Changes to a minibinder against a Micrococcaceae acyl-CoA thioester hydrolase

The target is an acyl-CoA thioester hydrolase from Micrococcaceae, with the sequence: MAKSPLTTNAPPEPAGARADPSGVRLRTQVPLRWGDMDAYGHINNVEVLRLLEEARIRAFGAPAHTGSPVGEPLAPLFNELPRHAQALVIEHRVRYLASLEYRDVPAQIDVWVTQLKGAGLTLAYEIRDGVDGTRCVIAETQLAFFDTEAHRLLRLSTQQREQAAAHQDQSPFRGA

The starting binder is: MSEFDKRFDEVLRDEAEVAFDFLQDDFDDDDEDFEASPSLEPTPNGVHLVMDSDKAKVEVDVEREGDDIVVNISKKLKRR

Folding the sequences together gives this model.
């Protein structure tokens, strides 16, 4: 029986990326860039939306018509949309709890679903300092799925809705 | 000026830039002059910023909630 941590630098695992085994919220590691830092050593607030995008792509995948990612997402969802589909951002809500400092290690960004509709969903995020675990940002993104050929909202498939529902949890803004 | 007030002003300044970028994301930057009519209005706990153009409207609320700063930014596309 393999121990944890393994005697190697890589654990045994099935091919491709795997979901976070600890549960509903998908844990991603998102690199911070030195160039995103303001003059005072903090990640500039304008970069937070880009970090959220990086996290949701790592968690749920990239749309099929974009790039050529080599790894698999933690929970395939956006990568399984039709090629004529778009996920449009309608709204962000962001709570700045503490300044996010540049570290030469990734930030930890957890991603999950807070609301699921037929043609849309709301994602939630929690950004933590990669060194000390300080909660820096909580956020939500409201997405709508759109069929660019039919010019109308695109309903998620049953399988896609089930995948999203498996990662559904309470909004981080509740009780804050 | 308190440390919180300094943080709030920094976020507010940044959010005007974010709102302008968000307004432009869905439009071709090759073809047309893109004009927005910014407005800024105080609210009981913060500031409401609007960037309004003939193609879209972006609304931003930057508000105090306890010791935190909360930003809500949304976009509504206009019918042609």
């Amino acid at each position: 029986m393999a121990k944890s941590p393994l005697t190697t630098n890589a654990p045994p695992e099935p091919a491709g990326a795997r979901a976070d085994p600890s549960g509903v919220r998908l844990r991603t590691q998102v690199p911070l860039r030195w160039g995103d830092m303001d003059a005072y050593g903090h990640i500039n607030n304008v970069e937070v939306l880009r970090l959220l995008e990086e996290a949701r792509i790592r968690a749920f995948g990239a749309p099929a018509h974009t790039g050529s990612p080599v790894g698999e997402p933690l929970a395939p969802l956006f990568n399984e949309l039709p090629r004529h589909a778009q996920a449009l951002v309608i709204e962000h809500r962001v709570r700045y709890l503490a300044s996010l400092e540049y570290r030469d290690v990734p930030a930890q960004i957890d991603v999950w679903v807070t609301q699921l509709k037929g043609a849309g969903l709301t994602l939630a995020y929690e950004i933590r300092d990669g060194v000390d675990g300080t909660r820096c940002v909580i956020a939500e993104t409201q997405l709508a799925f759109f069929d660019t050929e039919a010019h109308r909202l695109l309903r998620l498939s049953t399988q896609q809705r089930e995948q999203a529902a498996a990662h559904q949890d309470q909004s981080p803004f509740r009780g804050a | 000026m308190s440390e919180f007030d300094k943080r709030f002003d920094e976020v507010l300044r940044d959010e005007a830039e974010v709102a302008f970028d968000f307004l432009q994301d869905d439009f071709d930057d090759d073809d047309e002059d893109f004009e927005a009519s910014p407005s800024l209005e105080p609210t009981p706990n913060g500031v409401h910023l609007v960037m309004d153009s003939d193609k879209a409207k972006v609304e931003v609320d930057v508000e105090r909630e306890g010791d935190d700063i909360v930003v809500n930014i949304s976009k509504k596309l206009k019918r042609r």

Every structure and change in binding described here comes from computational modelling, with nothing measured.

When I69V+V71P is introduced into the starting binder, predicted binding declines sharply, and no reliable pose emerges. Both positions lie in the binder's fourth strand, where the backbone of Ile69 hydrogen bonds to the target's Tyr96 and that of Val71 to its Val94. Proline has no amide hydrogen to donate, so it probably breaks this strand pairing. The starting binder remains the working design.

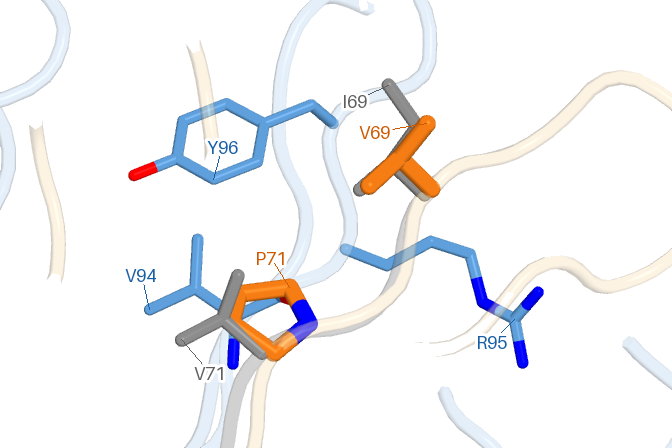
I69V+V71P laid onto the earlier pose beside the target's Val94, Arg95 and Tyr96, with old side chains gray, new ones orange and target residues blue. Dashes in these pictures mark polar contacts in a single prediction; only those that persist from model to model count as bonds in the text.

Swapping in I73M+S74K is expected to make the binder stronger. Farther along the same strand, Met73 keeps the backbone bond to the target's His92 but gives up the packing that isoleucine had there. Lys74 rests against the target's Glu91, as serine did. A positive charge beside that acid may help, though no salt bridge appears and neither change is tested alone. This mutant becomes the working design.

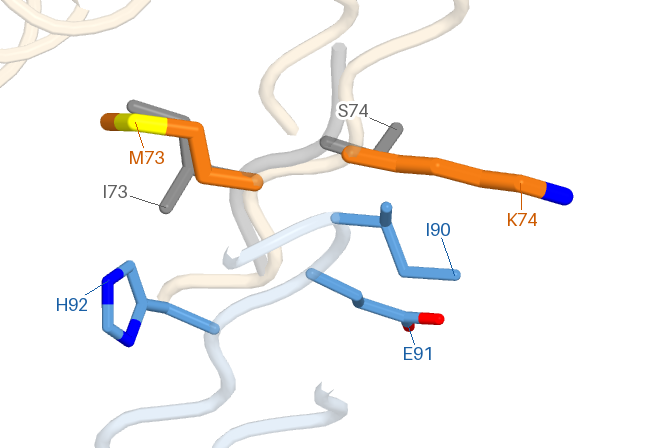
I73M+S74K beside the target's Ile90, Glu91 and His92.

Modelling E15F+V50T+N72R suggests better binding. In the binder's first helix, Glu15 had a hydrogen bond to the target's Tyr96, whereas Phe15 nestles against the target's Val46, Leu49 and Tyr96, a hydrophobic patch suited to an aromatic ring. On the fourth strand, Arg72 turns a hydrogen bond with the target's Glu91 into a salt bridge, although it also approaches the target's positive Arg93. Position 50, in the second strand, has no lasting contact before or after. The credit cannot be divided, and all three changes are carried forward.

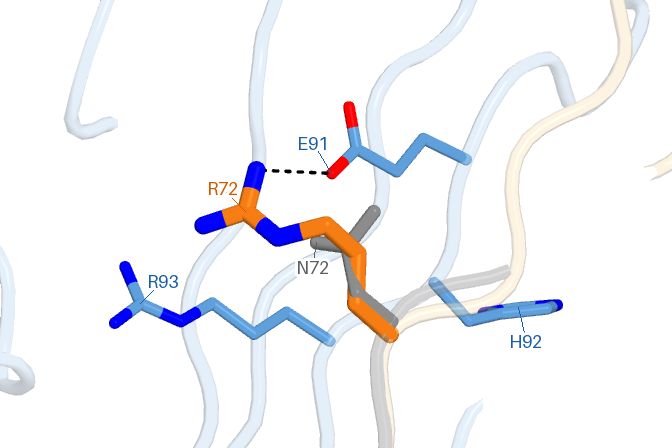
N72R beside the target's Glu91, His92 and Arg93.

Taken together, V71L+R72N+M73V appears in the model to disfavor binding strongly. The strand slips by two residues: Leu71 pairs with the target's His92 instead of Val94, and Val73 with its Ile90 instead of His92. Asn72 reduces the salt bridge with the target's Glu91 to a hydrogen bond, and the binder's Phe15 leaves the target's Tyr96. The altered register is a plausible cause, and the working design stands.

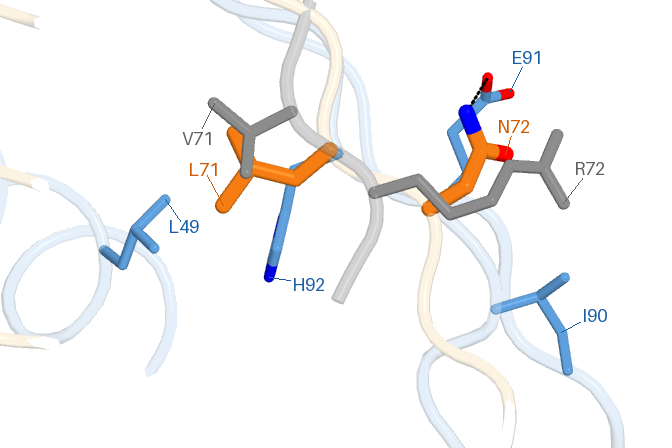
V71L+R72N near the target's Leu49, Ile90, Glu91 and His92, with the old binder laid onto the new pose.

The predicted affinity of E10D+D14S+M73L is far lower than that of the working design. Two helix side chains get shorter. Asp10 no longer reaches the target's Tyr40, and Ser14 only grazes the target's Asn44, Asn45 and Val46, without the hydrogen bond Asp14 made to Asn45. Leu73 preserves the backbone bond to the target's His92, so the visible losses point to the helix, though leucine may contribute. None is kept.

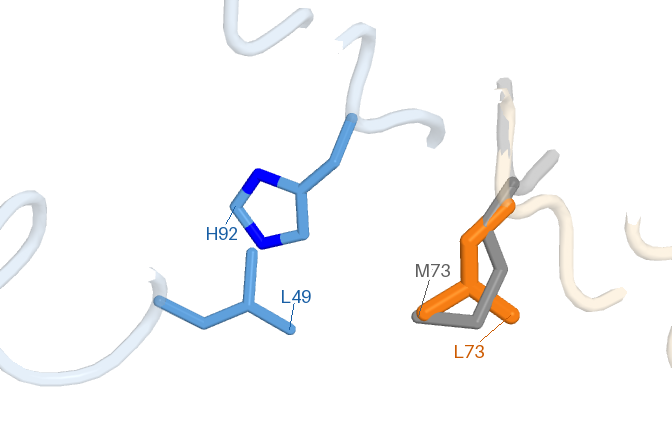
M73L beside the target's Leu49 and His92.

When P38I+D68M is introduced, modelled binding falls steeply and the binder docks differently. Asp68, on the fourth strand, had a salt bridge to the target's Arg95 and lay against Arg95 and Leu97, while Met68 makes no persistent contact. Ile38, in the first strand, now pairs with the target's His92. Removing proline may expose a competing strand edge just as the charged anchor disappears. The mutant is dropped.

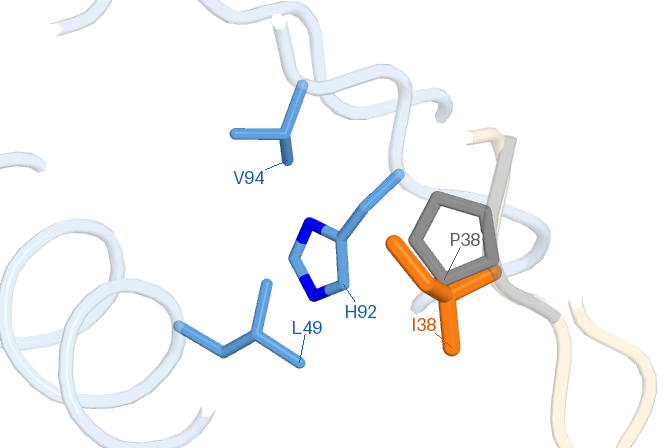
P38I near the target's Leu49, His92 and Val94, with the old binder laid onto the new pose.

Swapping in D14E+D26Q+K75H should leave an about equally good binder, by prediction. Glu14 keeps the hydrogen bond to the target's Asn45 and adds one to its Asn44, while His75 retains the backbone bond to the target's Ile90. In a binder loop, Gln26 loses a faint contact with the target's Leu88. Either acid seems workable at position 14, but the working design stays as it is.

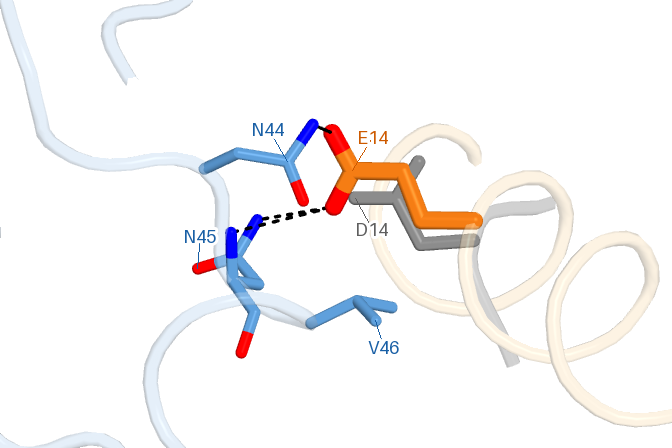
D14E beside the target's Asn44, Asn45 and Val46.

Modelling F22Y+I69M suggests poorer binding, with a shifted pose. The helix residue Phe22 lay against the target's Val89, but Tyr22 meets its Arg50. Met69 pairs with the target's Val94 instead of Tyr96, and the binder's Glu65 and Asp68 now contact the target's Arg93. The strand has again slid out of register, which may explain the loss. Neither change is retained.

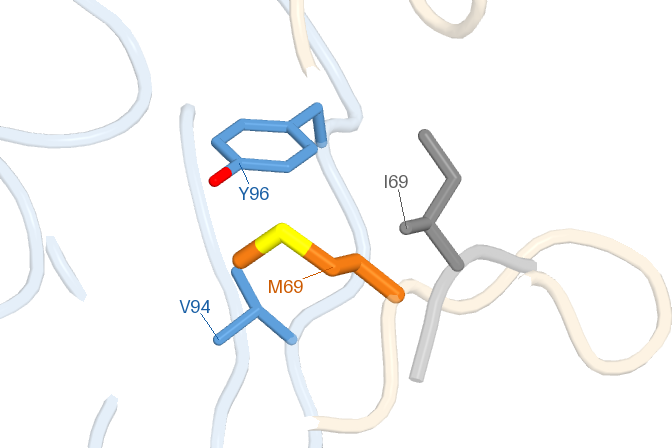
I69M near the target's Val94 and Tyr96, with the old binder laid onto the new pose.

As a pair, F22A+M73E appears to disfavor binding in the model. Ala22 is too short to reach the target's Val89. Glu73 loses the backbone bond to the target's His92 and merely brushes its Val89 and Ile90. Placing a carboxylate among these hydrophobic residues is probably costly, although the loss of the phenyl ring could matter too. The mutant is set aside.

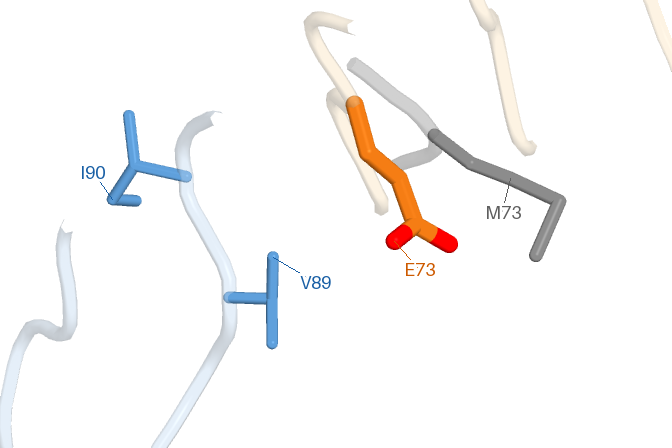
M73E near the target's Val89 and Ile90, with the old binder laid onto the new pose.

The computed affinity of F15E+D68L is much lower than the working design's, and the model cannot place the binder with confidence. The changes remove the ring that covered the target's Val46, Leu49 and Tyr96, along with the acid that paired with its Arg95. The starting binder docks with Glu15, so glutamate alone is unlikely to explain the missing pose, and suspicion falls on Leu68 or the combination. Both are discarded.

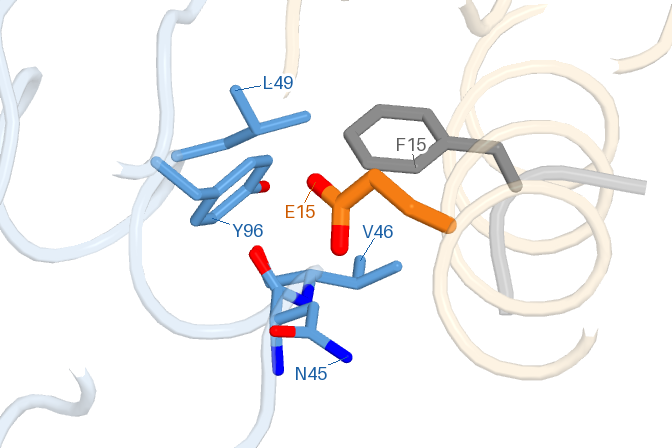
F15E laid onto the earlier pose beside the target's Asn45, Val46, Leu49 and Tyr96.

When M73W+K75R is introduced, predicted binding holds steady. Trp73 spreads across the target's Val89, Glu91 and His92, and the backbone bonds from positions 73 and 75 survive. Meanwhile the binder's Phe15 loses the target's Leu49, and its Phe22 loses the target's Val89. The large ring may simply trade helix contacts for its own. The working design is unchanged.

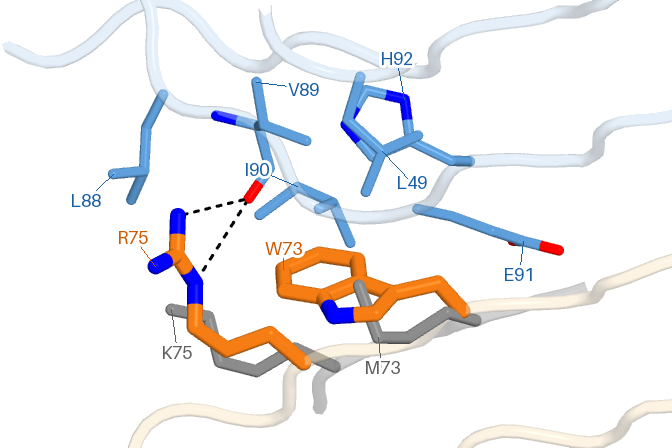
M73W+K75R beside the target's Leu49 and residues Leu88 through His92.

Swapping in D68Y+V71T+K74S is predicted to leave a much weaker binder. Tyr68 still lies against the target's Arg95 and Leu97 but cannot form the salt bridge. Thr71 keeps its strand pairing and adds a hydrogen bond to the target's Tyr96, while Ser74 removes a positive charge beside the target's Glu91. The strand's pairing with Val94 holds, so lost charge complementarity is a reasonable reading. The changes are not kept.

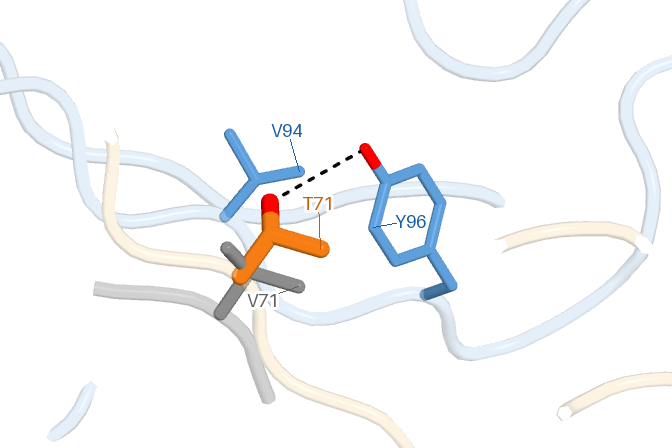
V71T beside the target's Val94 and Tyr96.

Modelling R72H+M73I+K74S suggests weaker binding. His72 hydrogen bonds to the target's Glu91 in place of the salt bridge, and positions 73 and 74 return to their starting residues, with Ile73 again lying against the target's His92. Both positive charges beside Glu91 are gone, which fits the idea that this acid favors basic partners. The working design is retained.

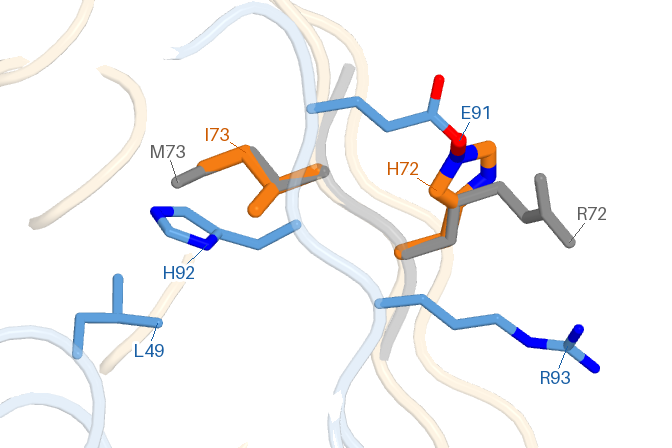
R72H+M73I beside the target's Leu49, Glu91, His92 and Arg93.

Taken together, R7K+V11G+R72K appears to disfavor binding heavily, and the predicted pose changes. Arg7 hardly reached the target's Tyr96, and Lys7 instead forms a salt bridge with the target's Asp38. Gly11 gives up valine's contact with the target's Asn45, and Lys72 touches the target's Glu91 without bridging to it. Glycine also tends to destabilize helices, which may add to the loss. The mutant is dropped.

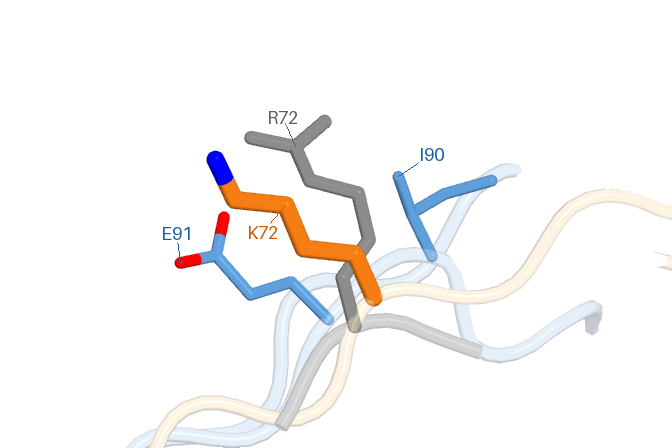
R72K near the target's Ile90 and Glu91, with the old binder laid onto the new pose.

The modelled affinity of D26I+R79K is lower than that of the working design. Both positions are in binder loops, and neither new side chain holds on to the target. Asp26's faint contact with the target's Leu88 disappears, as does the contact of the binder's Phe22 with the target's Val89. Both were also lost in D14E+D26Q+K75H at no apparent cost, so the contacts do not explain this result. Neither change is kept.

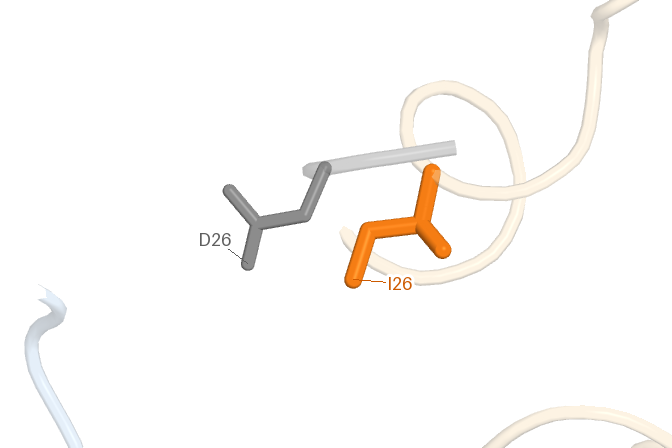
D26I with the old binder laid onto the new pose and no target residue near enough to draw.

When M73F+K75F is introduced, predicted binding declines greatly. Phe73 keeps the backbone bond to the target's His92 and packs against that residue and the target's Leu49. Phe75, however, loses the backbone bond to the target's Ile90. The helix contacts rearrange much as they did with the tolerated M73W+K75R, so the unpaired end of the strand is the likelier problem. The working design stands.

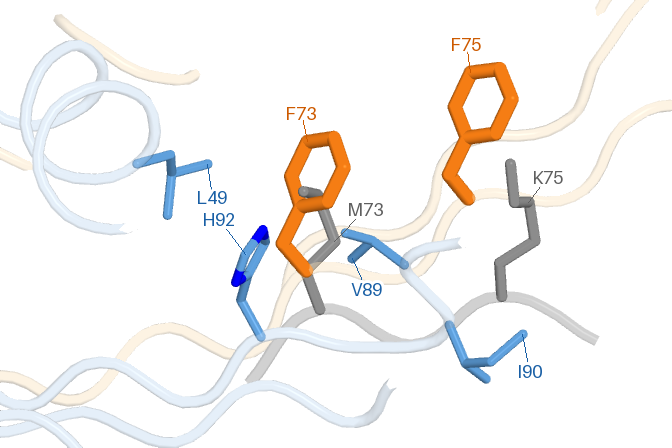
M73F+K75F beside the target's Leu49, Val89, Ile90 and His92.

Swapping in E10R+V18Y is expected to give a stronger binder. Glu10 sat near the target's like-charged Asp38, and Arg10 removes that pairing while still resting on the target's Tyr40. Val18 touched only the target's Val46, whereas Tyr18 also reaches its Leu49. The binder's Phe15 gains contact with the target's Asn45. Less repulsion and fuller hydrophobic cover could each help, and both helix changes enter the working design.

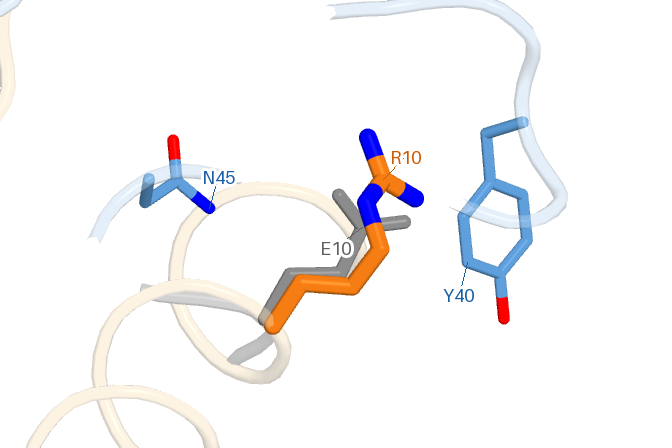
E10R beside the target's Tyr40 and Asn45.

Modelling V11I+K75P suggests far poorer binding. Ile11 adds the target's Tyr96 to valine's contact with Asn45, but Pro75 loses the backbone bond to the target's Ile90. The pose shifts, bringing the binder's Glu65 and Asp68 to the target's Arg93. Proline probably disrupts the strand pairing, masking any benefit from isoleucine. The mutant is not adopted.

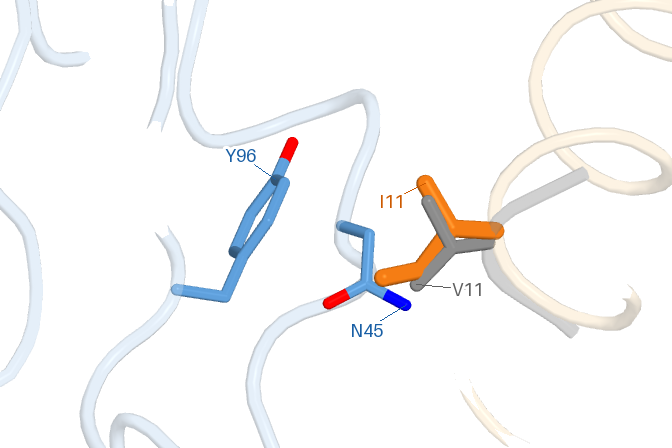
V11I beside the target's Asn45 and Tyr96.

The best design carries E10R+E15F+V18Y+V50T+N72R+I73M+S74K and is predicted to bind far better than the starting binder, with a confidently modelled interface. Its sequence is: MSEFDKRFDRVLRDFAEYAFDFLQDDFDDDDEDFEASPSLEPTPNGVHLTMDSDKAKVEVDVEREGDDIVVRMKKKLKRR

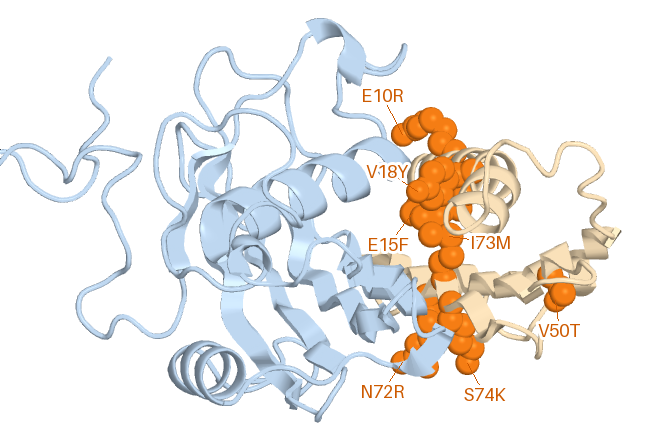
The final complex, with the target pale blue, the binder pale orange and side chains that differ from the start as orange spheres.

The predictions favor a binder strand paired in one register, with positions 69, 71, 73 and 75 bonded through the backbone to the target's Tyr96, Val94, His92 and Ile90. Ile69 and Val71 are best left in place. Methionine suits position 73, and tryptophan there and histidine or arginine at 75 seem tolerated. The strand's charges should complement the target's, with the binder's Asp68 and Glu65 by the target's Arg95, and its Arg72 and Lys74 by the target's Glu91.

On the binder's helix, the predictions favor aromatic rings at 15 and 18 over the target's Val46 and Leu49, an acid at 14 for the target's Asn45, and arginine at 10 against the target's Tyr40, with Val11 and Phe22 retained. They disfavor proline in the pairing strand, replacing Asp68 with an uncharged residue, an acid at 73, shortening the helix's contact residues, and changes that shift the register. Every mutant combines several changes, so these preferences for individual positions remain inferences.